# Nanobody design against a Lacticaseibacillus DUF2922 domain-containing protein

Target sequence: MLGNLVLTFLDSQNKKRNLTIREIPETVDPEAVKALVELITVQNFFGNDDISWYQSAYSAKLVLTTEKIYFSV

Starting nanobody, numbered sequentially along the chain: QVQLVESGGGLVQAGGSLRLSCAASGSISSIDTIGWYRQAPGKERELVAAIRLSDGSTYYADSVKGRFTISRDNAKNTVYLQMNSLKPEDTAVYYCAALRLAPIELYWGQGTQVTVSS

Structure prediction before any mutation:
Amino acid sequence: MLGNLVLTFLDSQNKKRNLTIREIPETVDPEAVKALVELITVQNFFGNDDISWYQSAYSAKLVLTTEKIYFSV
Amino acid sequence: QVQLVESGGGLVQAGGSLRLSCAASGSISSIDTIGWYRQAPGKERELVAAIRLSDGSTYYADSVKGRFTISRDNAKNTVYLQMNSLKPEDTAVYYCAALRLAPIELYWGQGTQVTVSS
């Protein structure tokens, strides 16, 4: 099953910023997710002159969606 | 798509030095950052050092500052970790990882064992 990996960071103004990666297997290694988040924060890749967007980690979650079809025509 | 091969691990006495290499191949032109992680038995994998390939900016974990130096050789597509003043606590499997930003992907090497004896 594939889900959306939602990474939430705090920017340099302490506001939340999300980064979503699609088509992630539900079997994704949580330690690999943690490693990815850490690496994104240490290189400060995103932002503008006044705001660094992914300055510190806040949370990471995998969002899985399942459907139970009760009827279809 | 991206292959990373670590080398340079081994057994060394406390106070000694080792130099690890991470050779990257494949679709590497879009790799933004390479990092070194380590994992000791029974512990979580931790980021030790990282280097951004575009400008050479570096990061070090507090536990290794002043002892470890990350560097790169763009001509060889290789990143190095110079580890000096090694301690038994540095014993771990060391992994390099490469970050691509578009799309966001993280690639891992197979790891190299570093053992520091007292």

All structures here were generated by a model, and every effect on binding was predicted from them, not measured.

## CDR2 and CDR3 at the target's loop and strand

Round 1 put arginine in place of the binder's Ser57, in CDR2, and was predicted to be harmless. Serine had only grazed the target's Gln43. Arginine extended that faint contact to Asn44 without gaining a firm hold, and the starting design remained the incumbent.

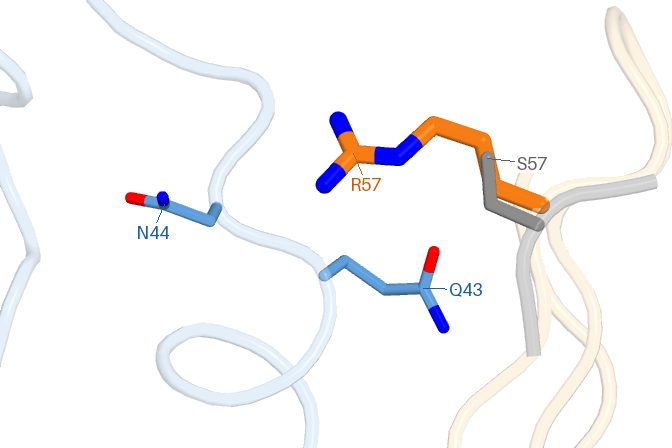
Arginine in place of Ser57 near the target's Gln43 and Asn44, with the old side chain gray, the new one orange and target residues blue. Each close-up shows one of several predicted models, with close polar atoms joined by dashes; the text goes by what most predictions agree on, which may be fewer bonds.

Round 2 combined leucine in place of Ile51 in CDR2 with isoleucine in place of Leu101 and alanine in place of Ile104 in CDR3. The set was computed to be unfavorable and was dropped. Ile51 had made no lasting contact, whereas Leu101 had rested on the target's Phe46 and Ile104 on its Leu19, Ile21 and Leu36. The variant could not be placed reliably. Alanine may have left that hydrophobic patch underfilled, but no swap could be blamed individually.

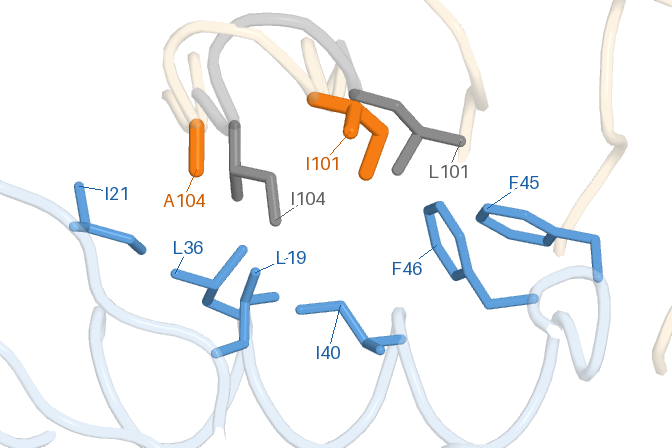
Alanine in place of Ile104 and isoleucine in place of Leu101, with the target's Leu19, Ile21, Leu36 and Phe46.

In round 3, methionine in place of Thr33 in CDR1, arginine in place of Ser57 and phenylalanine in place of Tyr59 in CDR2 were together predicted to be neutral. Methionine added the target's Val42 and Phe46 to threonine's Leu39 and Phe45. Arginine met Phe45 and hydrogen-bonded to the Gln43 backbone, and phenylalanine touched Gln43 as well as Val42. The extra contacts brought no net gain, so the incumbent stayed.

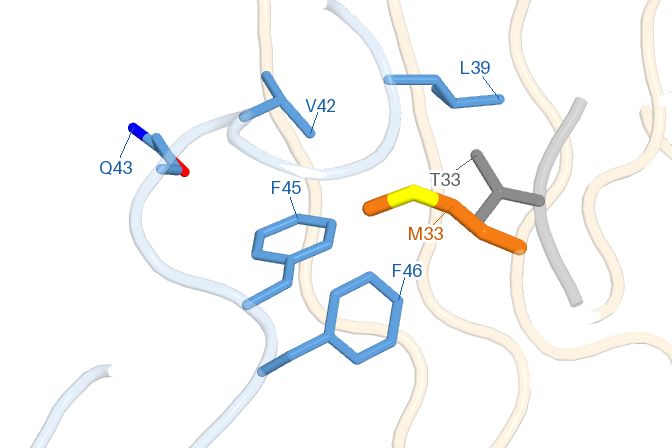
Methionine in place of Thr33, with the target's Leu39, Val42, Phe45 and Phe46.

Round 4 tried methionine in place of Leu101 and was computed to be favorable. The new side chain kept the target's Phe46 and also reached Ile40, while the binder's Thr33 gained a hydrogen bond to the target's Gln43. Methionine's flexible, unbranched chain probably fitted better between helix and loop. This design became the incumbent.

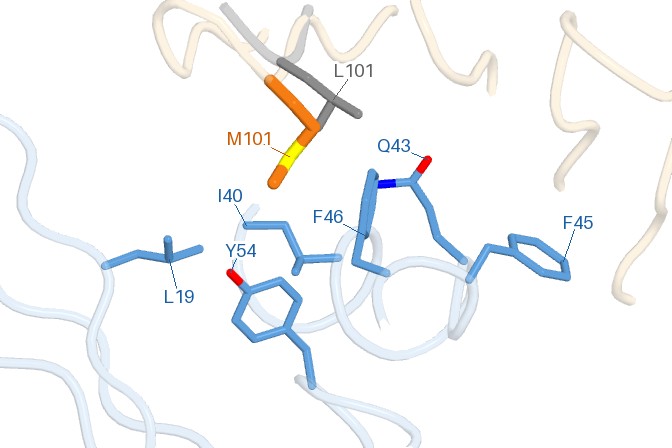
Methionine in place of Leu101, with the target's Ile40, Phe46 and Tyr54.

Tryptophan in place of Ile104, in round 5, was predicted to be harmful and was rejected. The ring kept the target's Leu19 and found Ile40 but gave up Ile21 and Leu36. Farther away, the binder's Arg52 shifted from Phe45 to Phe46, and Thr33 lost its bond to Gln43. The bulky indole seemed to displace the binder from its earlier seat.

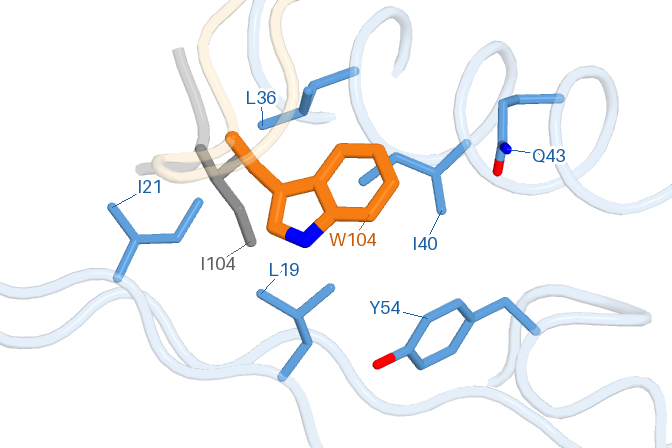
Tryptophan in place of Ile104, with the target's Leu19, Ile21, Leu36 and Ile40.

For round 6, leucine in place of Ser57 was predicted to make no real difference. Neither residue stayed in contact with the target, so the added hydrophobic surface apparently had nothing to cover. Serine was kept.

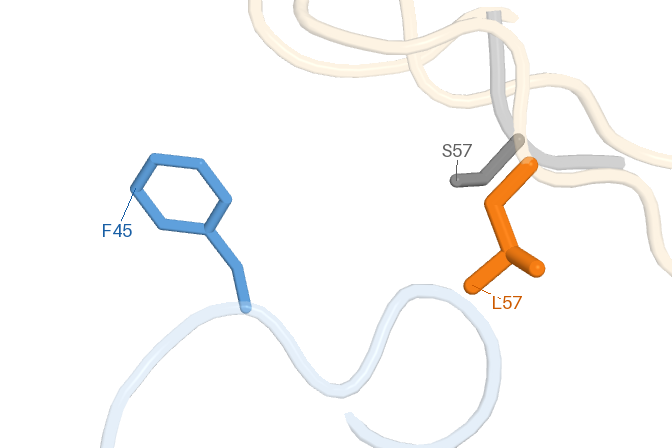
Leucine in place of Ser57, with the target's Phe45.

## CDR1 and CDR3 where the helix meets the loop

Round 7 brought together aspartate in place of Thr33, phenylalanine in place of Tyr59 and phenylalanine in place of Leu99 in CDR3. The combination was computed to be strongly unfavorable and was discarded. Aspartate still bonded to the target's Gln43 but traded Leu39 for Phe46, setting a charge against an aromatic ring. Phe59 spread from Val42 to the target's Phe45 and Phe46. Phe99 added Leu36 to leucine's Leu39 and Ile40, while the binder's Met101 lost Ile40. Misplaced charge or crowding could each have contributed.

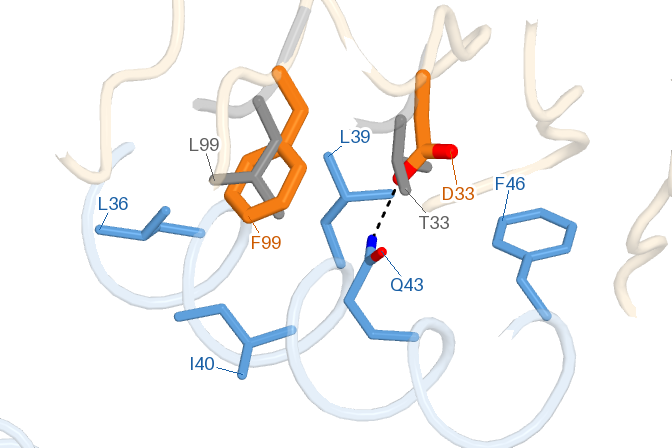
Phenylalanine in place of Leu99 and aspartate in place of Thr33, with the target's Leu36, Leu39, Ile40, Gln43 and Phe46.

Round 8 made one swap, isoleucine in place of Leu99, which was predicted to be very harmful. Isoleucine retained the target's Leu39 and Ile40 and added Leu36, though the binder's Leu106 came away from Ala35. Those changes hardly explained so large a penalty. Branching next to the backbone may have suited the site poorly, and leucine stayed.

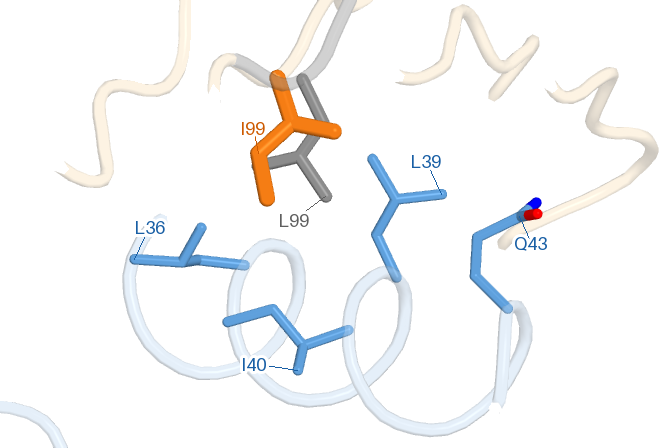
Isoleucine in place of Leu99, with the target's Leu36, Leu39 and Ile40.

Methionine in place of Thr33 returned on its own in round 9 and was predicted to be helpful. It gave up threonine's hydrogen bond to the target's Gln43, kept Leu39 and lay against Phe45 and Phe46. The binder's Asp32 also reached Phe46, its Arg52 bonded to the Phe45 backbone, and its Thr58 backbone bonded to Gln43. Covering the aromatic pair with a long nonpolar chain appeared to outweigh the lost bond. The swap was carried forward. Its lack of benefit in round 3 may have reflected its partners there, or the absence of Met101.

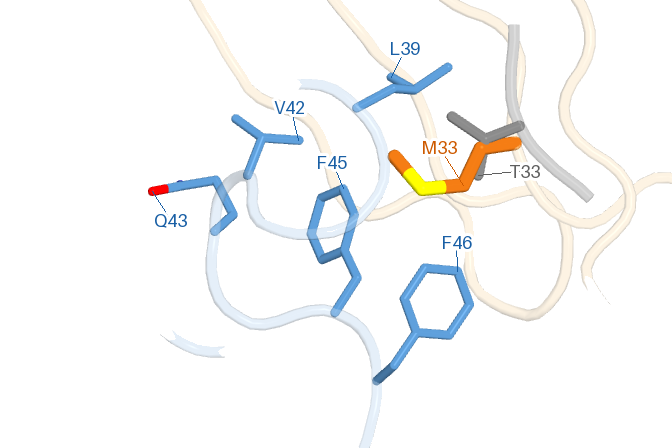
Methionine in place of Thr33, with the target's Leu39, Gln43, Phe45 and Phe46.

Round 10 isolated phenylalanine in place of Leu99, and the result was computed to be highly unfavorable. In the incumbent, leucine sat among the target's Leu39, Ile40 and Phe46, but the variant yielded no dependable binding geometry. Alongside round 8, this suggested a site that needed leucine's shape as well as its hydrophobicity. The swap was rejected.

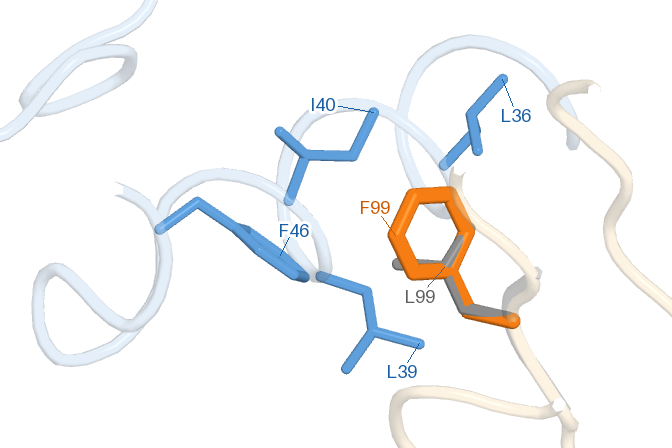
Phenylalanine in place of Leu99, laid onto the earlier design's pose, with the target's Leu36, Leu39, Ile40 and Phe46.

With isoleucine in place of Met101, round 11 was predicted to be severely harmful. Methionine had spanned the target's Ile40, Phe46 and Tyr54. Isoleucine kept only Phe46 of these and turned toward Gln43 and Phe45, while the binder's Arg52 lost its backbone hydrogen bond. Since methionine had also outdone leucine, reach and flexibility seemed to matter here, and it was retained.

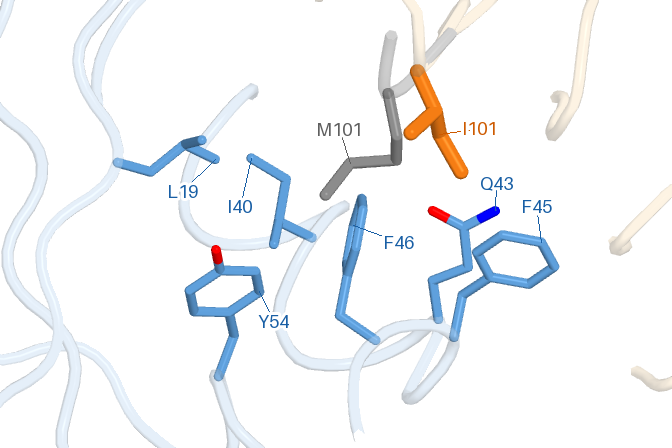
Isoleucine in place of Met101, with the target's Ile40, Gln43, Phe45, Phe46 and Tyr54.

Round 12 grouped phenylalanine in place of Tyr59, phenylalanine in place of Leu99 and leucine in place of Ile104. They were computed to be very unfavorable and were set aside. The original residues had covered the target's loop, helix and strand, but the variant's placement was too uncertain to read new contacts. Phe99 had been very costly alone, so little could be concluded about the other swaps.

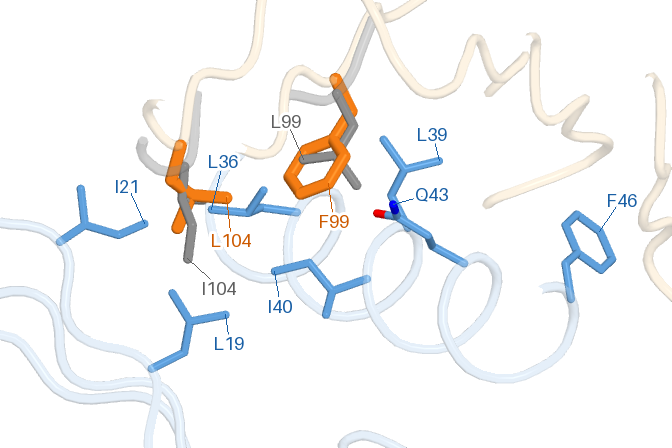
Phenylalanine in place of Leu99 and leucine in place of Ile104, with the target's Leu19, Ile21, Leu36, Leu39, Ile40 and Phe46.

## The strand patch and the helix face

Round 13 introduced alanine in place of Ser57, valine in place of Ile104 and lysine in place of Glu105 in CDR3. This set was predicted to be helpful and formed the new incumbent. Alanine lay against the target's Phe45, as serine by then did, and valine preserved isoleucine's contacts with Leu19, Ile21 and Leu36. Position 105 had no persistent partner with either charge, and the binder's Thr58 lost its backbone bond to Gln43. The contacts did not explain the gain, and no single swap could be credited.

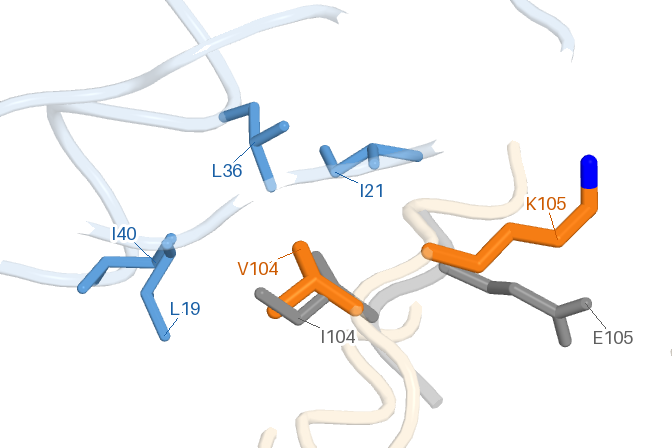
Valine in place of Ile104 and lysine in place of Glu105, with the target's Leu19, Ile21 and Leu36.

Phenylalanine in place of Val104, in round 14, was computed to be strongly unfavorable. The ring kept all of valine's partners and added the target's Leu7 and Ile40, but the binder's Leu106 lost the target's Ala35. As with tryptophan, an aromatic side chain was probably too large to sit there without disturbing other contacts. Valine stayed.

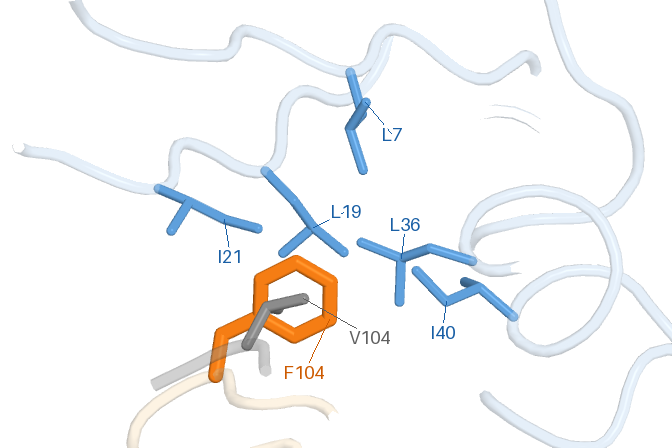
Phenylalanine in place of Val104, with the target's Leu7, Leu19, Ile21, Leu36 and Ile40.

Round 15 placed leucine in place of Thr58, in CDR2, and was predicted to be harmless. Both residues merely brushed the target's Gln43 and Phe45, which suggested that this side chain had little part in the interface. The incumbent was unchanged.

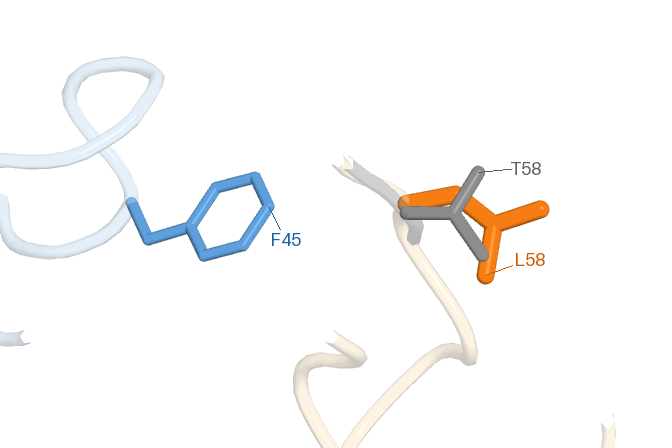
Leucine in place of Thr58, with the target's Phe45.

In round 16, aspartate in place of Leu99 was predicted to be very harmful and was dropped. Leucine had nestled against the target's Leu39, Ile40 and Phe46, whereas the variant could not be positioned with any certainty. A carboxylate there would presumably have had to shed its water without finding a polar partner.

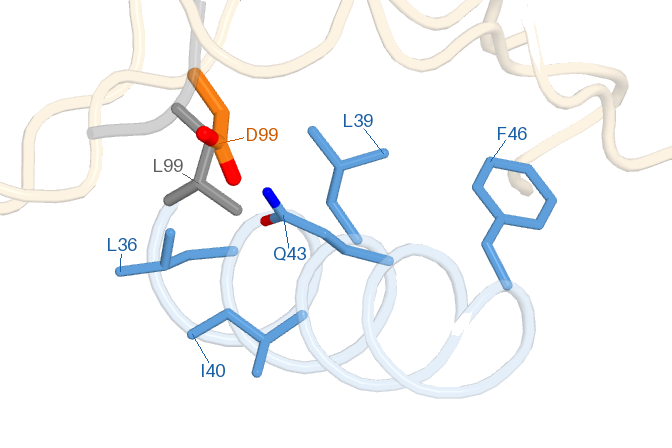
Aspartate in place of Leu99, with the target's Leu39, Ile40 and Phe46.

Round 17 tested phenylalanine in place of Leu106, in CDR3, with an effect computed to be neutral. Both side chains covered Ala35 and Leu36 on the target's helix. This spot evidently had room for a ring but offered it nothing extra, so leucine was kept.

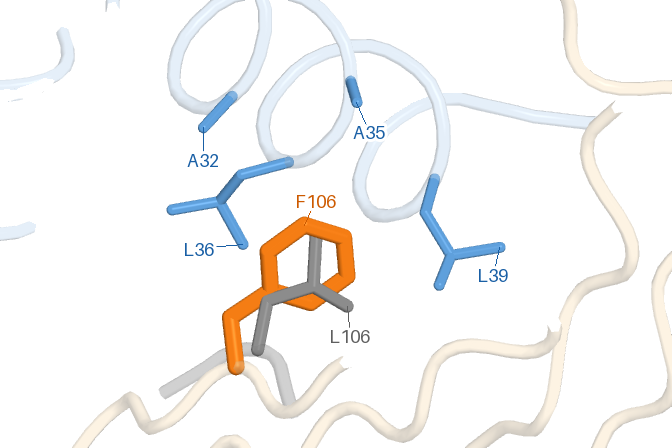
Phenylalanine in place of Leu106, with the target's Ala35 and Leu36.

## CDR2 along the Val42 to Phe45 loop

Round 18 combined threonine in place of the binder's Gly35 in CDR1, proline in place of Ala57 and lysine in place of Tyr59. The trio was predicted to be highly harmful and was rejected. Threonine pressed on the target's Leu39, which glycine had only skimmed, and the binder's framework Leu47 lost that contact. Proline drew back from Phe45. Lysine kept Val42, reached Phe45 and bonded to the Gln43 backbone. Crowding at Leu39, a constrained CDR2 or the loss of tyrosine's ring might each have been responsible.

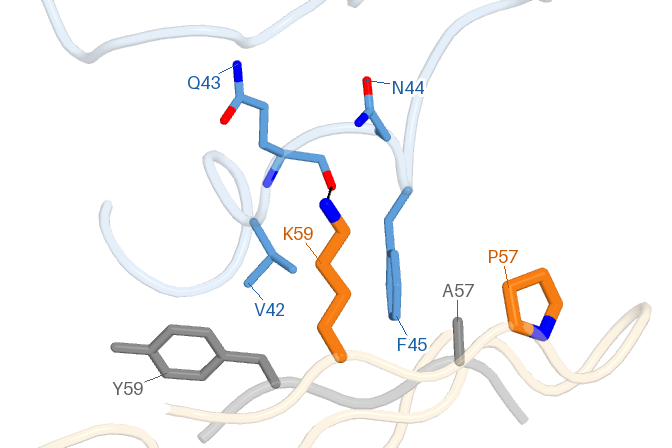
Lysine in place of Tyr59 and proline in place of Ala57, with the target's Val42, Gln43 and Phe45.

Proline in place of Arg52, in CDR2, was the swap in round 19 and was computed to be strongly unfavorable. Proline still touched the target's Phe45 but could not supply arginine's hydrogen bond to its backbone, and the binder's Ala57 lost Phe45. The missing bond and a distorted CDR2 were both plausible causes. Arginine was retained.

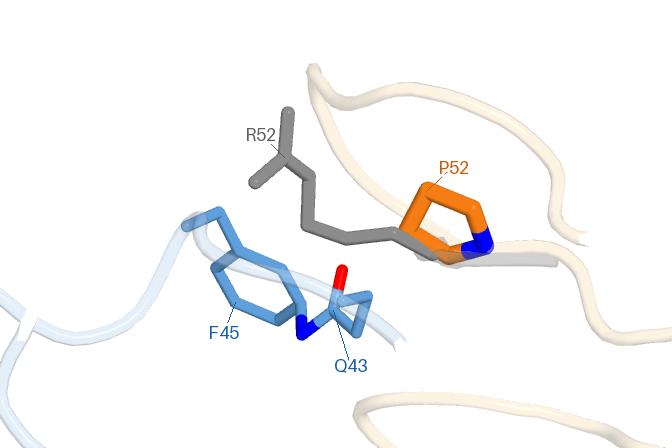
Proline in place of Arg52, with the target's Gln43 and Phe45.

## The complex as a whole

The best design came from round 13 and carried Met33, Ala57, Met101, Val104 and Lys105. It was predicted to be far more favorable than the start, with a confidently modelled interface.

Final sequence: QVQLVESGGGLVQAGGSLRLSCAASGSISSIDMIGWYRQAPGKERELVAAIRLSDGATYYADSVKGRFTISRDNAKNTVYLQMNSLKPEDTAVYYCAALRMAPVKLYWGQGTQVTVSS

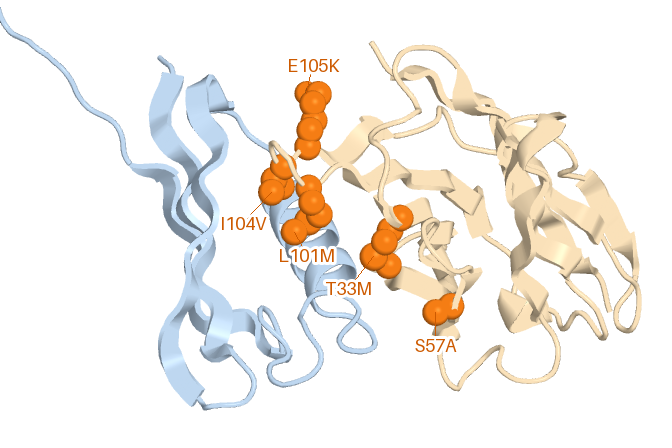
The final complex, with the target pale blue, the binder pale orange and side chains that differ from the start as orange spheres.

## What the target wanted

The predictions favored nonpolar side chains matched closely in shape to the target. Flexible methionines suited binder position 33, against the target's Leu39, Phe45 and Phe46, and position 101, against Ile40, Phe46 and Tyr54. Position 99 preferred leucine to every alternative tried. Position 104 was best served by valine or isoleucine on the target's Leu19, Ile21 and Leu36, and Arg52 provided a hydrogen bond to the Phe45 backbone.

The binder's framework residues Tyr37, Leu47 and Trp108 lay along the target's helix, and its Glu44 formed a salt bridge with Lys34, though none was varied. Binder positions 57 and 58 tolerated some change, and 106 accepted leucine or phenylalanine.

The predictions argued against aromatic rings at 99 or 104, isoleucine at 99 or 101, aspartate at 99 and proline at 52. Touching more of the target was no guarantee of better predicted binding, particularly when a swap cost a neighboring residue its contact.